The target is a Rieske domain-containing protein from Pseudomonadota.

Target sequence: MSDYQAAAPLDQITPGQVHAVAFAGHMIGLTLLADGSPRAFQSLCPHDKANLAGGRIEGCTLHCPRHFARFDLDDGAVSAGWRIDDLKIYPARISAGQVEVDAAAVRANPPEGRKTVWIMG

Starting antibody Fv, numbered sequentially along each chain: VH: EVQLVESGGGLVQPGGSLRLSCAASGFTFSTYLMNWVRQAPGKGLEWVSYIYSDGSQKYYADSVKGRFTISRDNAKNSLYLQMNSLRAEDTAVYYCARFATYLDIGGKKVEGDYWGQGTLVTVSS VL: DIVMTQSPLSLPVTPGEPASISCRSSQSLLAAKILNLLDWYLQKPGQSPQLLIYLAKRRDSGVPDRFSGSGSGTDFTLKISRVEAEDVGVYYCMQTYTGSTFGQGTRLEIK

Backbone model:
Amino acid sequence: MSDYQAAAPLDQITPGQVHAVAFAGHMIGLTLLADGSPRAFQSLCPHDKANLAGGRIEGCTLHCPRHFARFDLDDGAVSAGWRIDDLKIYPARISAGQVEVDAAAVRANPPEGRKTVWIMG
Amino acid sequence: EVQLVESGGGLVQPGGSLRLSCAASGFTFSTYLMNWVRQAPGKGLEWVSYIYSDGSQKYYADSVKGRFTISRDNAKNSLYLQMNSLRAEDTAVYYCARFATYLDIGGKKVEGDYWGQGTLVTVSS
Amino acid sequence: DIVMTQSPLSLPVTPGEPASISCRSSQSLLAAKILNLLDWYLQKPGQSPQLLIYLAKRRDSGVPDRFSGSGSGTDFTLKISRVEAEDVGVYYCMQTYTGSTFGQGTRLEIK
């Protein structure tokens, strides 16, 4: 079940730039594509945890600032030749001058990942 | 089906108070920003107030600031408008409304707006 | 509050002729450098308002292509290329930049 909540006012967002915002107890990245559609995603690169707020957006593609992996902002798909997880993408929409993000999606698949407890055996 | 049903309107004297309710059904109320809009008889639409989906922020038209309070109870799927210090110019049909949302991820979904039938508030001496 | 000013307030039109409605805001409605937070509504007689145009120029689903929106910043226009009898009603612009505000309405009538 979705849980859209306001994440940021539109007047605080610059298209093509990654805006890190606190949302649902986590840090997420927000942007607008050139057509004005919002994208919300994990704030840390899936491999090396680089801060994606320093990343570059070109079209619908996010470029990691540290090791230059590219991620599709529609589905999170990582560019060919990289063996890292896809970027976590969260549903987002525009309502009353705000970017809203599905908080249930963020909680279900947090930017930091879930802690894994390994039992030696 | 989305339904919004207002209640609580009536006749009240200037300076009096009234509380409007809006019962929502057919959608996940707790995930939508909700609005009150009014229309004086024979006049245009006037936005009154909105409240965020979680109730965390509230906005008011200048004409009602300090006199009206919007609130919601997401467990009861209900929106409220507490109207105090009522004036003759507050006479109107009051609508509960869910405005449209745009441009979700995937780029496809525009969810249309929905309005209730309205409840009449008459403020007269 | 942002003030929204429509003109004309009354618009009698012969069927088949074009119509144009102006909306001016007291401050810019351009958010994030690319999104004009201005919507157009039609309230037909006896009905609730219905969305026509969102974000200044994007038609809502099911809205005929004879309706078009244009403008940016403070000045916006709704055009109907060929008015039909079903287009009768009151047209409102509405801003969503800070709170919301409707214009005064433009009553479109068939001559």

All structures and outcomes described here are computational predictions of the binding interface, and none has been measured.

## Mutant 1: VH Leu33His

VH Leu33, in CDR-H1, rests against Ala96 in a loop of the target. Against the starting design, which is the first parent, the Leu33His mutant loses on predicted affinity.

The histidine forms a hydrogen bond to target Glu100, and VL Ala32 gains contact with target Leu10. However, the Ala96 contact disappears, along with the packing of VH Tyr52 on target Ala6, the hydrogen bond from VH Ser53 to target Gln5, and the salt bridge between VH Glu111 and target Arg93. The new polar bond appears too small a return for this disturbance, and the parent is retained.

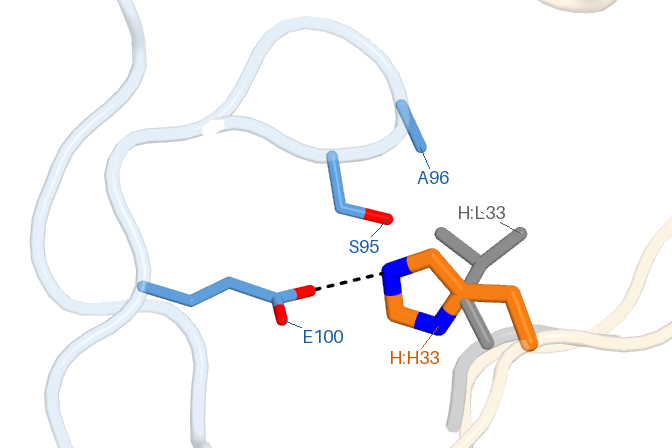
VH Leu33His near target Ser95, Ala96 and Glu100, with the old side chain in gray, the new one in orange and target residues in blue. Here and below, any dashes link polar atoms that lie close in one sampled model; the text counts only contacts that most of the models share.

## Mutant 2: VH Thr31Ser

VH Thr31, also in CDR-H1, lies against target Asp3 and bonds through its backbone to target Arg93. Assessed against the target, Thr31Ser shows a computed gain in affinity over the parent.

Serine keeps the Arg93 bond and trades the Asp3 packing for hydrogen bonds to target Ser2 and the backbone of Tyr4. Nearby, VH Thr28 now meets target Met1. Removing the threonine methyl group may let the hydroxyl fit more closely against the target's N-terminal segment. This mutant becomes the parent.

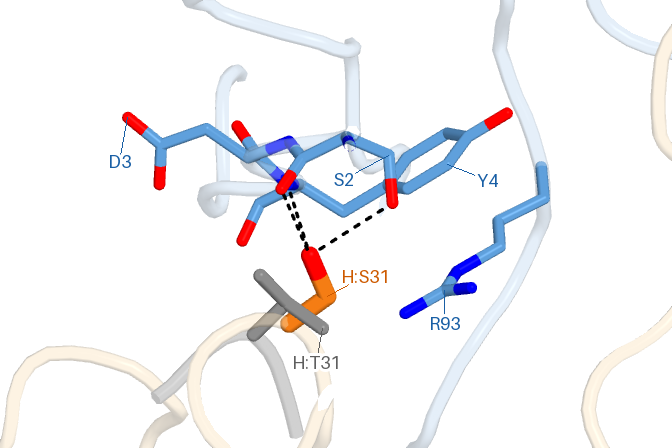
VH Thr31Ser with target Ser2, Asp3, Tyr4 and Arg93.

## Mutant 3: VH Leu33Ala/VL Ala32Thr

In the new parent, VH Leu33 only grazes target Ser95 and Ala96, while VL Ala32, in CDR-L1, brushes target Leu10, Asp11, Ile13, Pro15 and Leu32. The predicted binding outcome for the pair, relative to the parent, is a large loss.

VH Ala33 makes no consistent contact with the target. VL Thr32 packs against target Leu10 and Leu32 and bonds to the backbone of Ile13. Shortening the leucine may leave a gap, or the threonine may crowd its loop despite the added contacts, but the two effects cannot be separated. Neither mutation is kept.

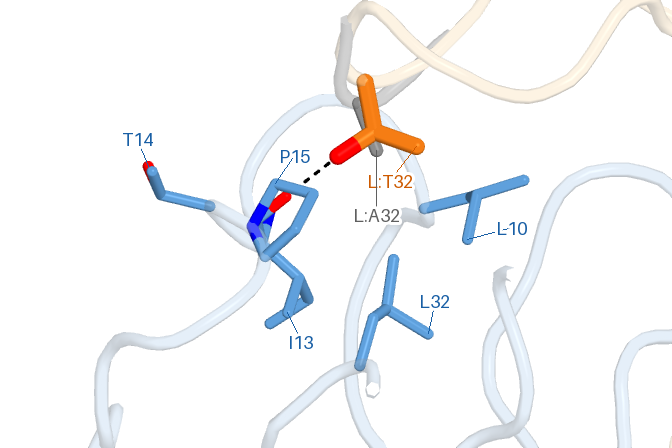
VL Ala32Thr with target Leu10, Ile13, Thr14, Pro15 and Leu32.

## Mutant 4: VH Ser53Asp/Gly106Tyr

VH Ser53, in CDR-H2, forms hydrogen bonds to target Gln5 and the backbone of Tyr4. VH Gly106, in CDR-H3, lies at the edge of contact with target Arg39. Together, the mutations leave the modelled hold on the target much looser than the parent's.

Asp53 still touches Gln5, but it loses the serine's hydrogen bonds and brings a negative charge close to target Glu100. Tyr106 only skims target Asp74. Although VL Ile34 gains contact with target Leu32, target Arg93 loses both its packing with VH Tyr32 and its salt bridge with VH Glu111. Charge repulsion and reduced flexibility in CDR-H3 are both plausible causes, and the parent stands.

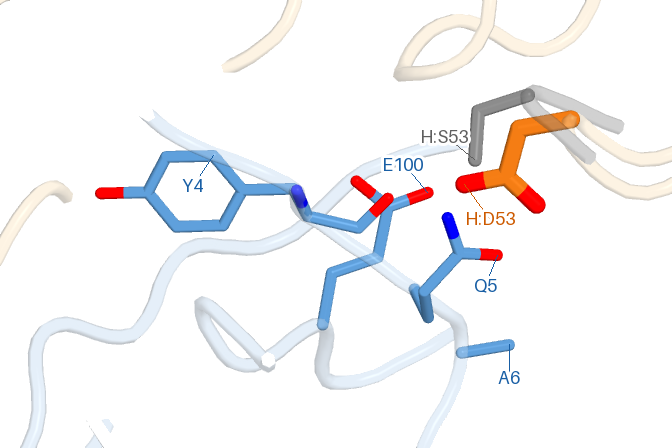
VH Ser53Asp with target Tyr4, Gln5, Ala6 and Glu100.

## Mutant 5: VH Leu33Ile

This mutation replaces VH Leu33, still in light contact with target Ser95 and Ala96, with its β-branched isomer. For Leu33Ile, binding is expected to hold at about the parent's level.

Isoleucine makes similarly faint contacts and just reaches target Glu100, while VL Ala31 loses its packing on target Leu10. The site seems to accept either shape of a medium-sized aliphatic side chain. With no clear advantage to the change, leucine stays.

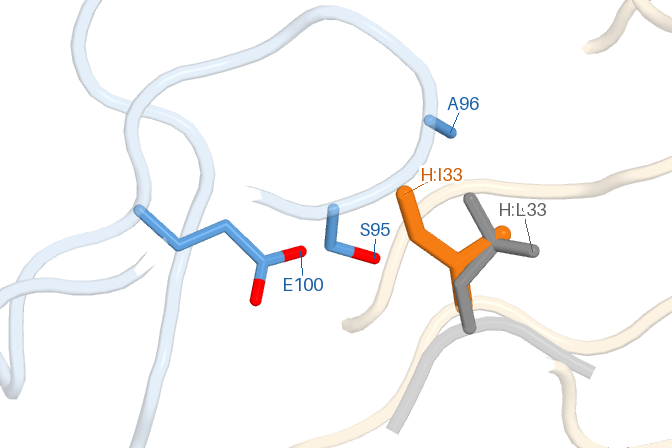
VH Leu33Ile with target Ser95, Ala96 and Glu100.

## Mutant 6: VL Ile34Phe

VL Ile34, in CDR-L1, packs against target Pro15. For the Ile34Phe mutant, predicted binding deteriorates sharply from that of the parent.

The ring touches Pro15 and extends to target Ala34, Asp35 and Gly36, but the antibody shifts on the target. The added contacts may therefore reflect a side chain too bulky to fit without displacing the rest of the interface. The mutation is discarded.

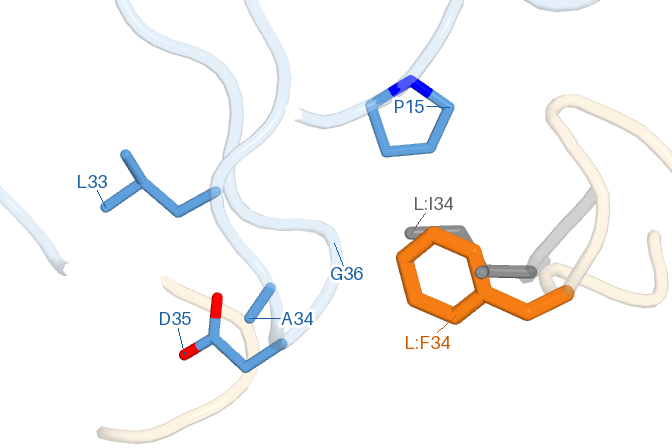
VL Ile34Phe with target Pro15, Leu33, Ala34, Asp35 and Gly36.

## Mutant 7: VL Ile34Lys

The same isoleucine, the partner of target Pro15, is now exchanged for a long, positively charged residue. Against the parent, Ile34Lys loses heavily on predicted affinity.

No reliable binding arrangement emerges, so the lysine cannot be assigned any contacts. Taken with the phenylalanine result, this suggests that the position needs a side chain that is both compact and nonpolar. Isoleucine is retained.

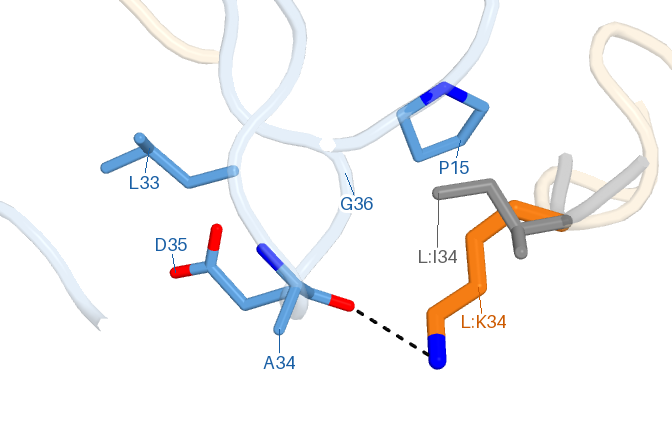
VL Ile34Lys with target Pro15, Leu33, Ala34, Asp35 and Gly36.

## Mutant 8: VH Ser30Arg

VH Ser30, in CDR-H1, makes only marginal contact with target Asp3, Tyr4 and Gln5. When Ser30Arg is compared with the parent, the result is a predicted gain in affinity.

Arginine forms a hydrogen bond to the backbone of target Ser2, although VH Ser53 loses its bond to target Gln5. The longer side chain probably engages the N-terminal segment in a way that serine is too short to manage. Arg30 joins Ser31 in the new parent.

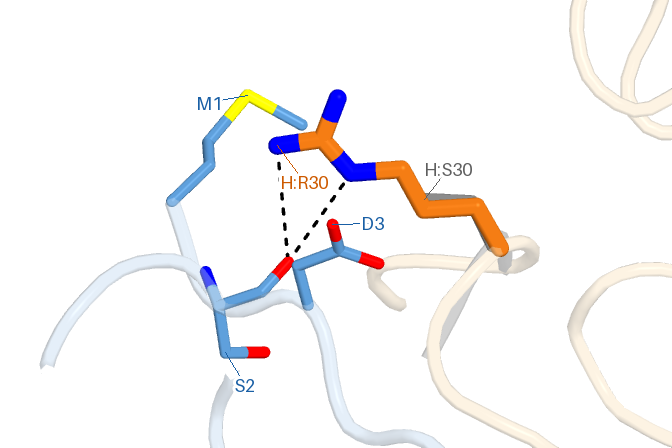
VH Ser30Arg with target Met1, Ser2 and Asp3.

## Mutant 9: VL Leu35Glu

VL Leu35, in CDR-L1, sits against target Leu10 and Gly36. With the parent as the point of comparison, the computed binding outcome for Leu35Glu is a large loss.

This mutant yields no trustworthy placement on the target, so any explanation rests on the parent's structure. There, a carboxylate would face a nonpolar surface, paying the cost of shedding water without an evident partner. Leucine remains in place.

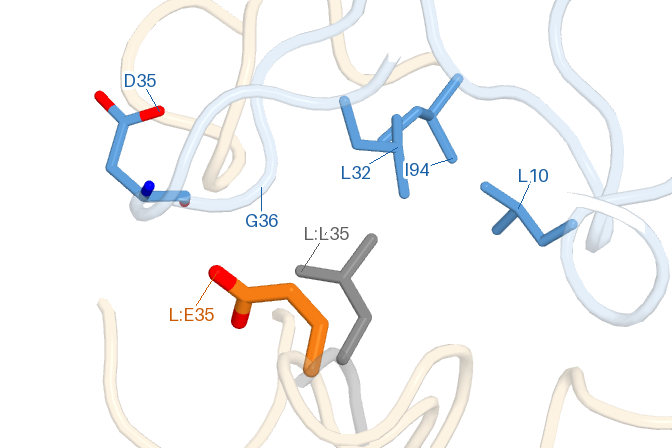
VL Leu35Glu, laid onto the parent's pose, with target Leu10, Leu32, Asp35, Gly36 and Ile94.

## Mutant 10: VH Asp104Asn

VH Asp104, in CDR-H3, scarcely reaches target Ala92. Replacing it with its neutral amide leaves the predicted hold on the target much as it is in the parent.

Asn104 forms a hydrogen bond to target Ser37, and its neighbours find new partners. VH Ile105 packs on target Gly36 and bonds through its backbone to Ser37, while the backbone of VH Gly106 bonds to target Asp35. Meanwhile, VL Arg58 loses its bond to the Asp35 backbone. The contacts seem to be redistributed without net benefit, and the mutation is not adopted.

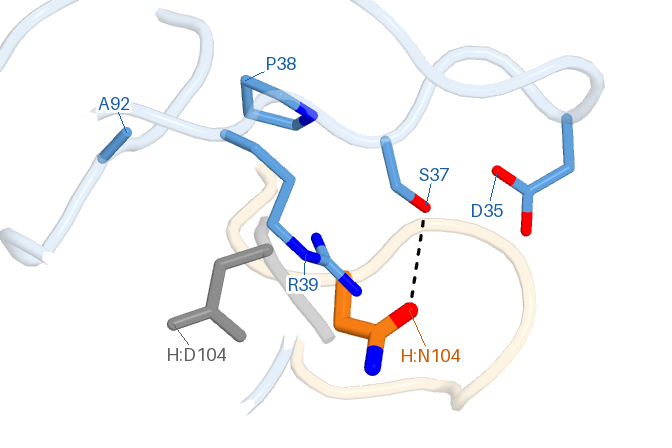
VH Asp104Asn with target Asp35, Ser37, Pro38, Arg39 and Ala92.

## Mutant 11: VH Tyr52Phe/Asp104Gly

VH Tyr52, in CDR-H2, packs on target Ala6 and Gln98 and forms a hydrogen bond to the latter. VH Asp104 again has only its slight contact with target Ala92. For the double mutant, binding is expected to rise above the parent's.

Phe52 preserves the ring packing without the hydrogen bond. Gly104 lightly touches target Ala92 and Arg93, and the backbone of VH Gly106 gains a bond to target Arg39. The tyrosine hydroxyl thus appears dispensable, and glycine may let CDR-H3 settle into a better conformation, although neither mutation can be credited alone. Both are carried forward.

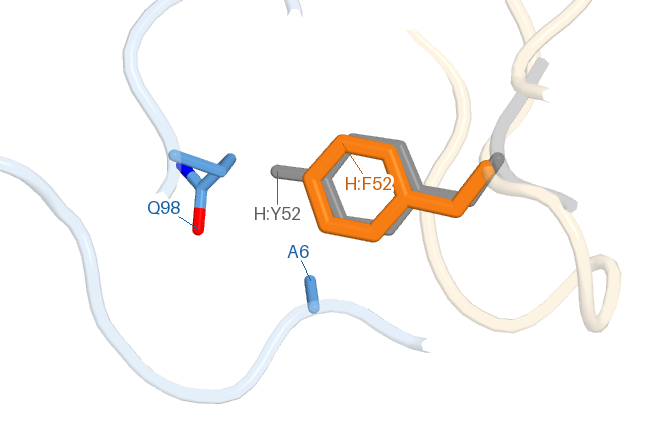
VH Tyr52Phe with target Ala6 and Gln98.

## Mutant 12: VH Arg30Tyr

In the parent, VH Arg30 forms a hydrogen bond to the backbone of target Ser2. For the Arg30Tyr mutant, modelled binding persists essentially unchanged.

Tyrosine packs against target Asp3 instead, and VH Ser31 loses its bonds to target Ser2 and the Asp3 backbone. Packing may compensate for the lost polar contacts. Since a neutral aromatic residue does about as well as arginine, reach probably matters more here than positive charge. The parent keeps Arg30.

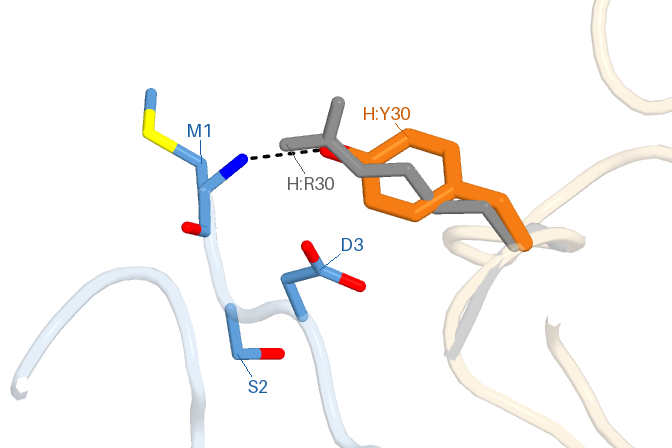
VH Arg30Tyr with target Met1, Ser2 and Asp3.

## Mutant 13: VH Leu33Glu

VH Leu33, which packs on target Ala96 in the current parent, is replaced with an acidic residue. Against that parent, Leu33Glu loses on computed affinity.

Glutamate keeps the Ala96 contact and bonds to target Ser95, but its charge lies close to target Glu100. New contacts from VH Ser53 and Asp54 to target Gln5, and from VH Thr101 to Ser95, do not rescue the mutant. Repulsion may contribute, though the histidine result suggests a broader preference for nonpolar residues here. The mutation is dropped.

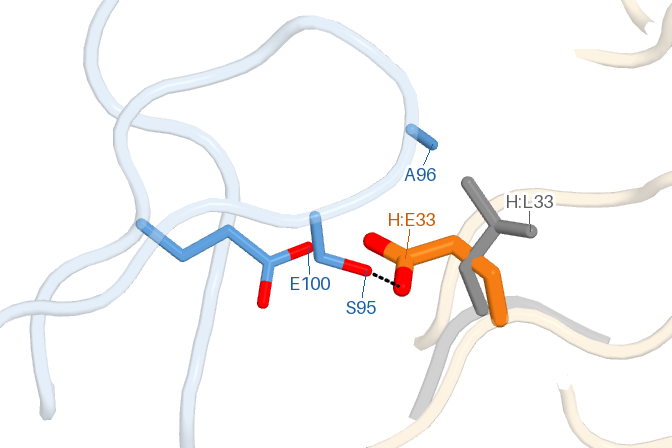
VH Leu33Glu with target Ser95, Ala96 and Glu100.

## Mutant 14: VH Ser31Thr/VL Tyr97Phe

VH Ser31 now bonds to the target backbone from Ser2 to Tyr4 and to the Ser2 side chain, packs on Tyr4, and keeps its backbone bond to Arg93. VL Tyr97, in CDR-L3, just brushes target Asp11. Assessed against the target, the pair shows a predicted loss in affinity relative to the parent.

Thr31 packs on Asp3 and Tyr4 and retains the Arg93 bond, but the N-terminal hydrogen bonds vanish. VL Phe97 has no stable target contact. VH Ser53 and Asp54 gain contacts with target Gln5, while VH Gly106 loses its bond to target Arg39. The result agrees with the preference for serine in mutant 2, though Tyr97Phe may also contribute. Neither mutation is kept.

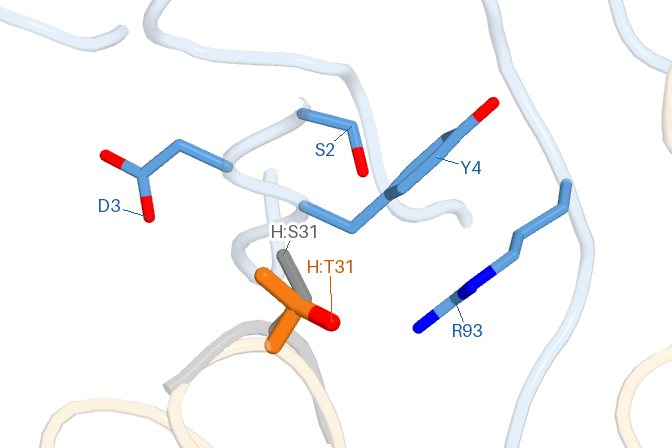
VH Ser31Thr with target Ser2, Asp3, Tyr4 and Arg93.

## The final design and the target's preferences

The best design is mutant 11, which carries VH Ser30Arg/Thr31Ser/Tyr52Phe/Asp104Gly and an unchanged VL. It is predicted to bind far better than the starting antibody, with a confidently modelled interface.

Final sequence: VH: EVQLVESGGGLVQPGGSLRLSCAASGFTFRSYLMNWVRQAPGKGLEWVSYIFSDGSQKYYADSVKGRFTISRDNAKNSLYLQMNSLRAEDTAVYYCARFATYLGIGGKKVEGDYWGQGTLVTVSS VL: DIVMTQSPLSLPVTPGEPASISCRSSQSLLAAKILNLLDWYLQKPGQSPQLLIYLAKRRDSGVPDRFSGSGSGTDFTLKISRVEAEDVGVYYCMQTYTGSTFGQGTRLEIK

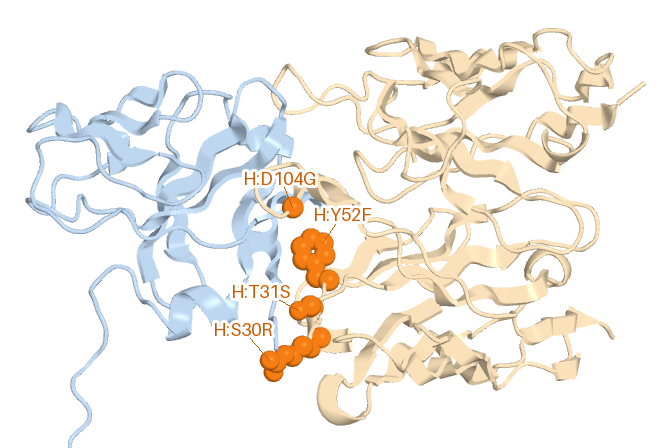
The final complex, with the target in pale blue, the binder in pale orange and the side chains that differ from the start as orange spheres.

Along the target's N-terminal segment, the predictions favor a small hydroxyl side chain at VH 31 and a large residue, arginine or tyrosine, at VH 30. Target Arg93 is held by VH Ser31, Tyr32, Thr101 and Glu111, and VH Tyr102 pairs with the backbone of target Ile94. Phenylalanine at VH 52, against target Ala6 and Gln98, and glycine at VH 104 are favored as a pair.

Elsewhere, the predictions favor aliphatic packing: leucine or isoleucine at VH 33 beside target Ala96, isoleucine at VL 34 against target Pro15, and leucine at VL 35 against target Leu10 and Gly36. They argue against the charged replacements tried at VL 34 and 35, aromatic bulk at VL 34, and polar residues at VH 33. Acidic side chains near target Glu100 are also best avoided, even when they bring additional contacts.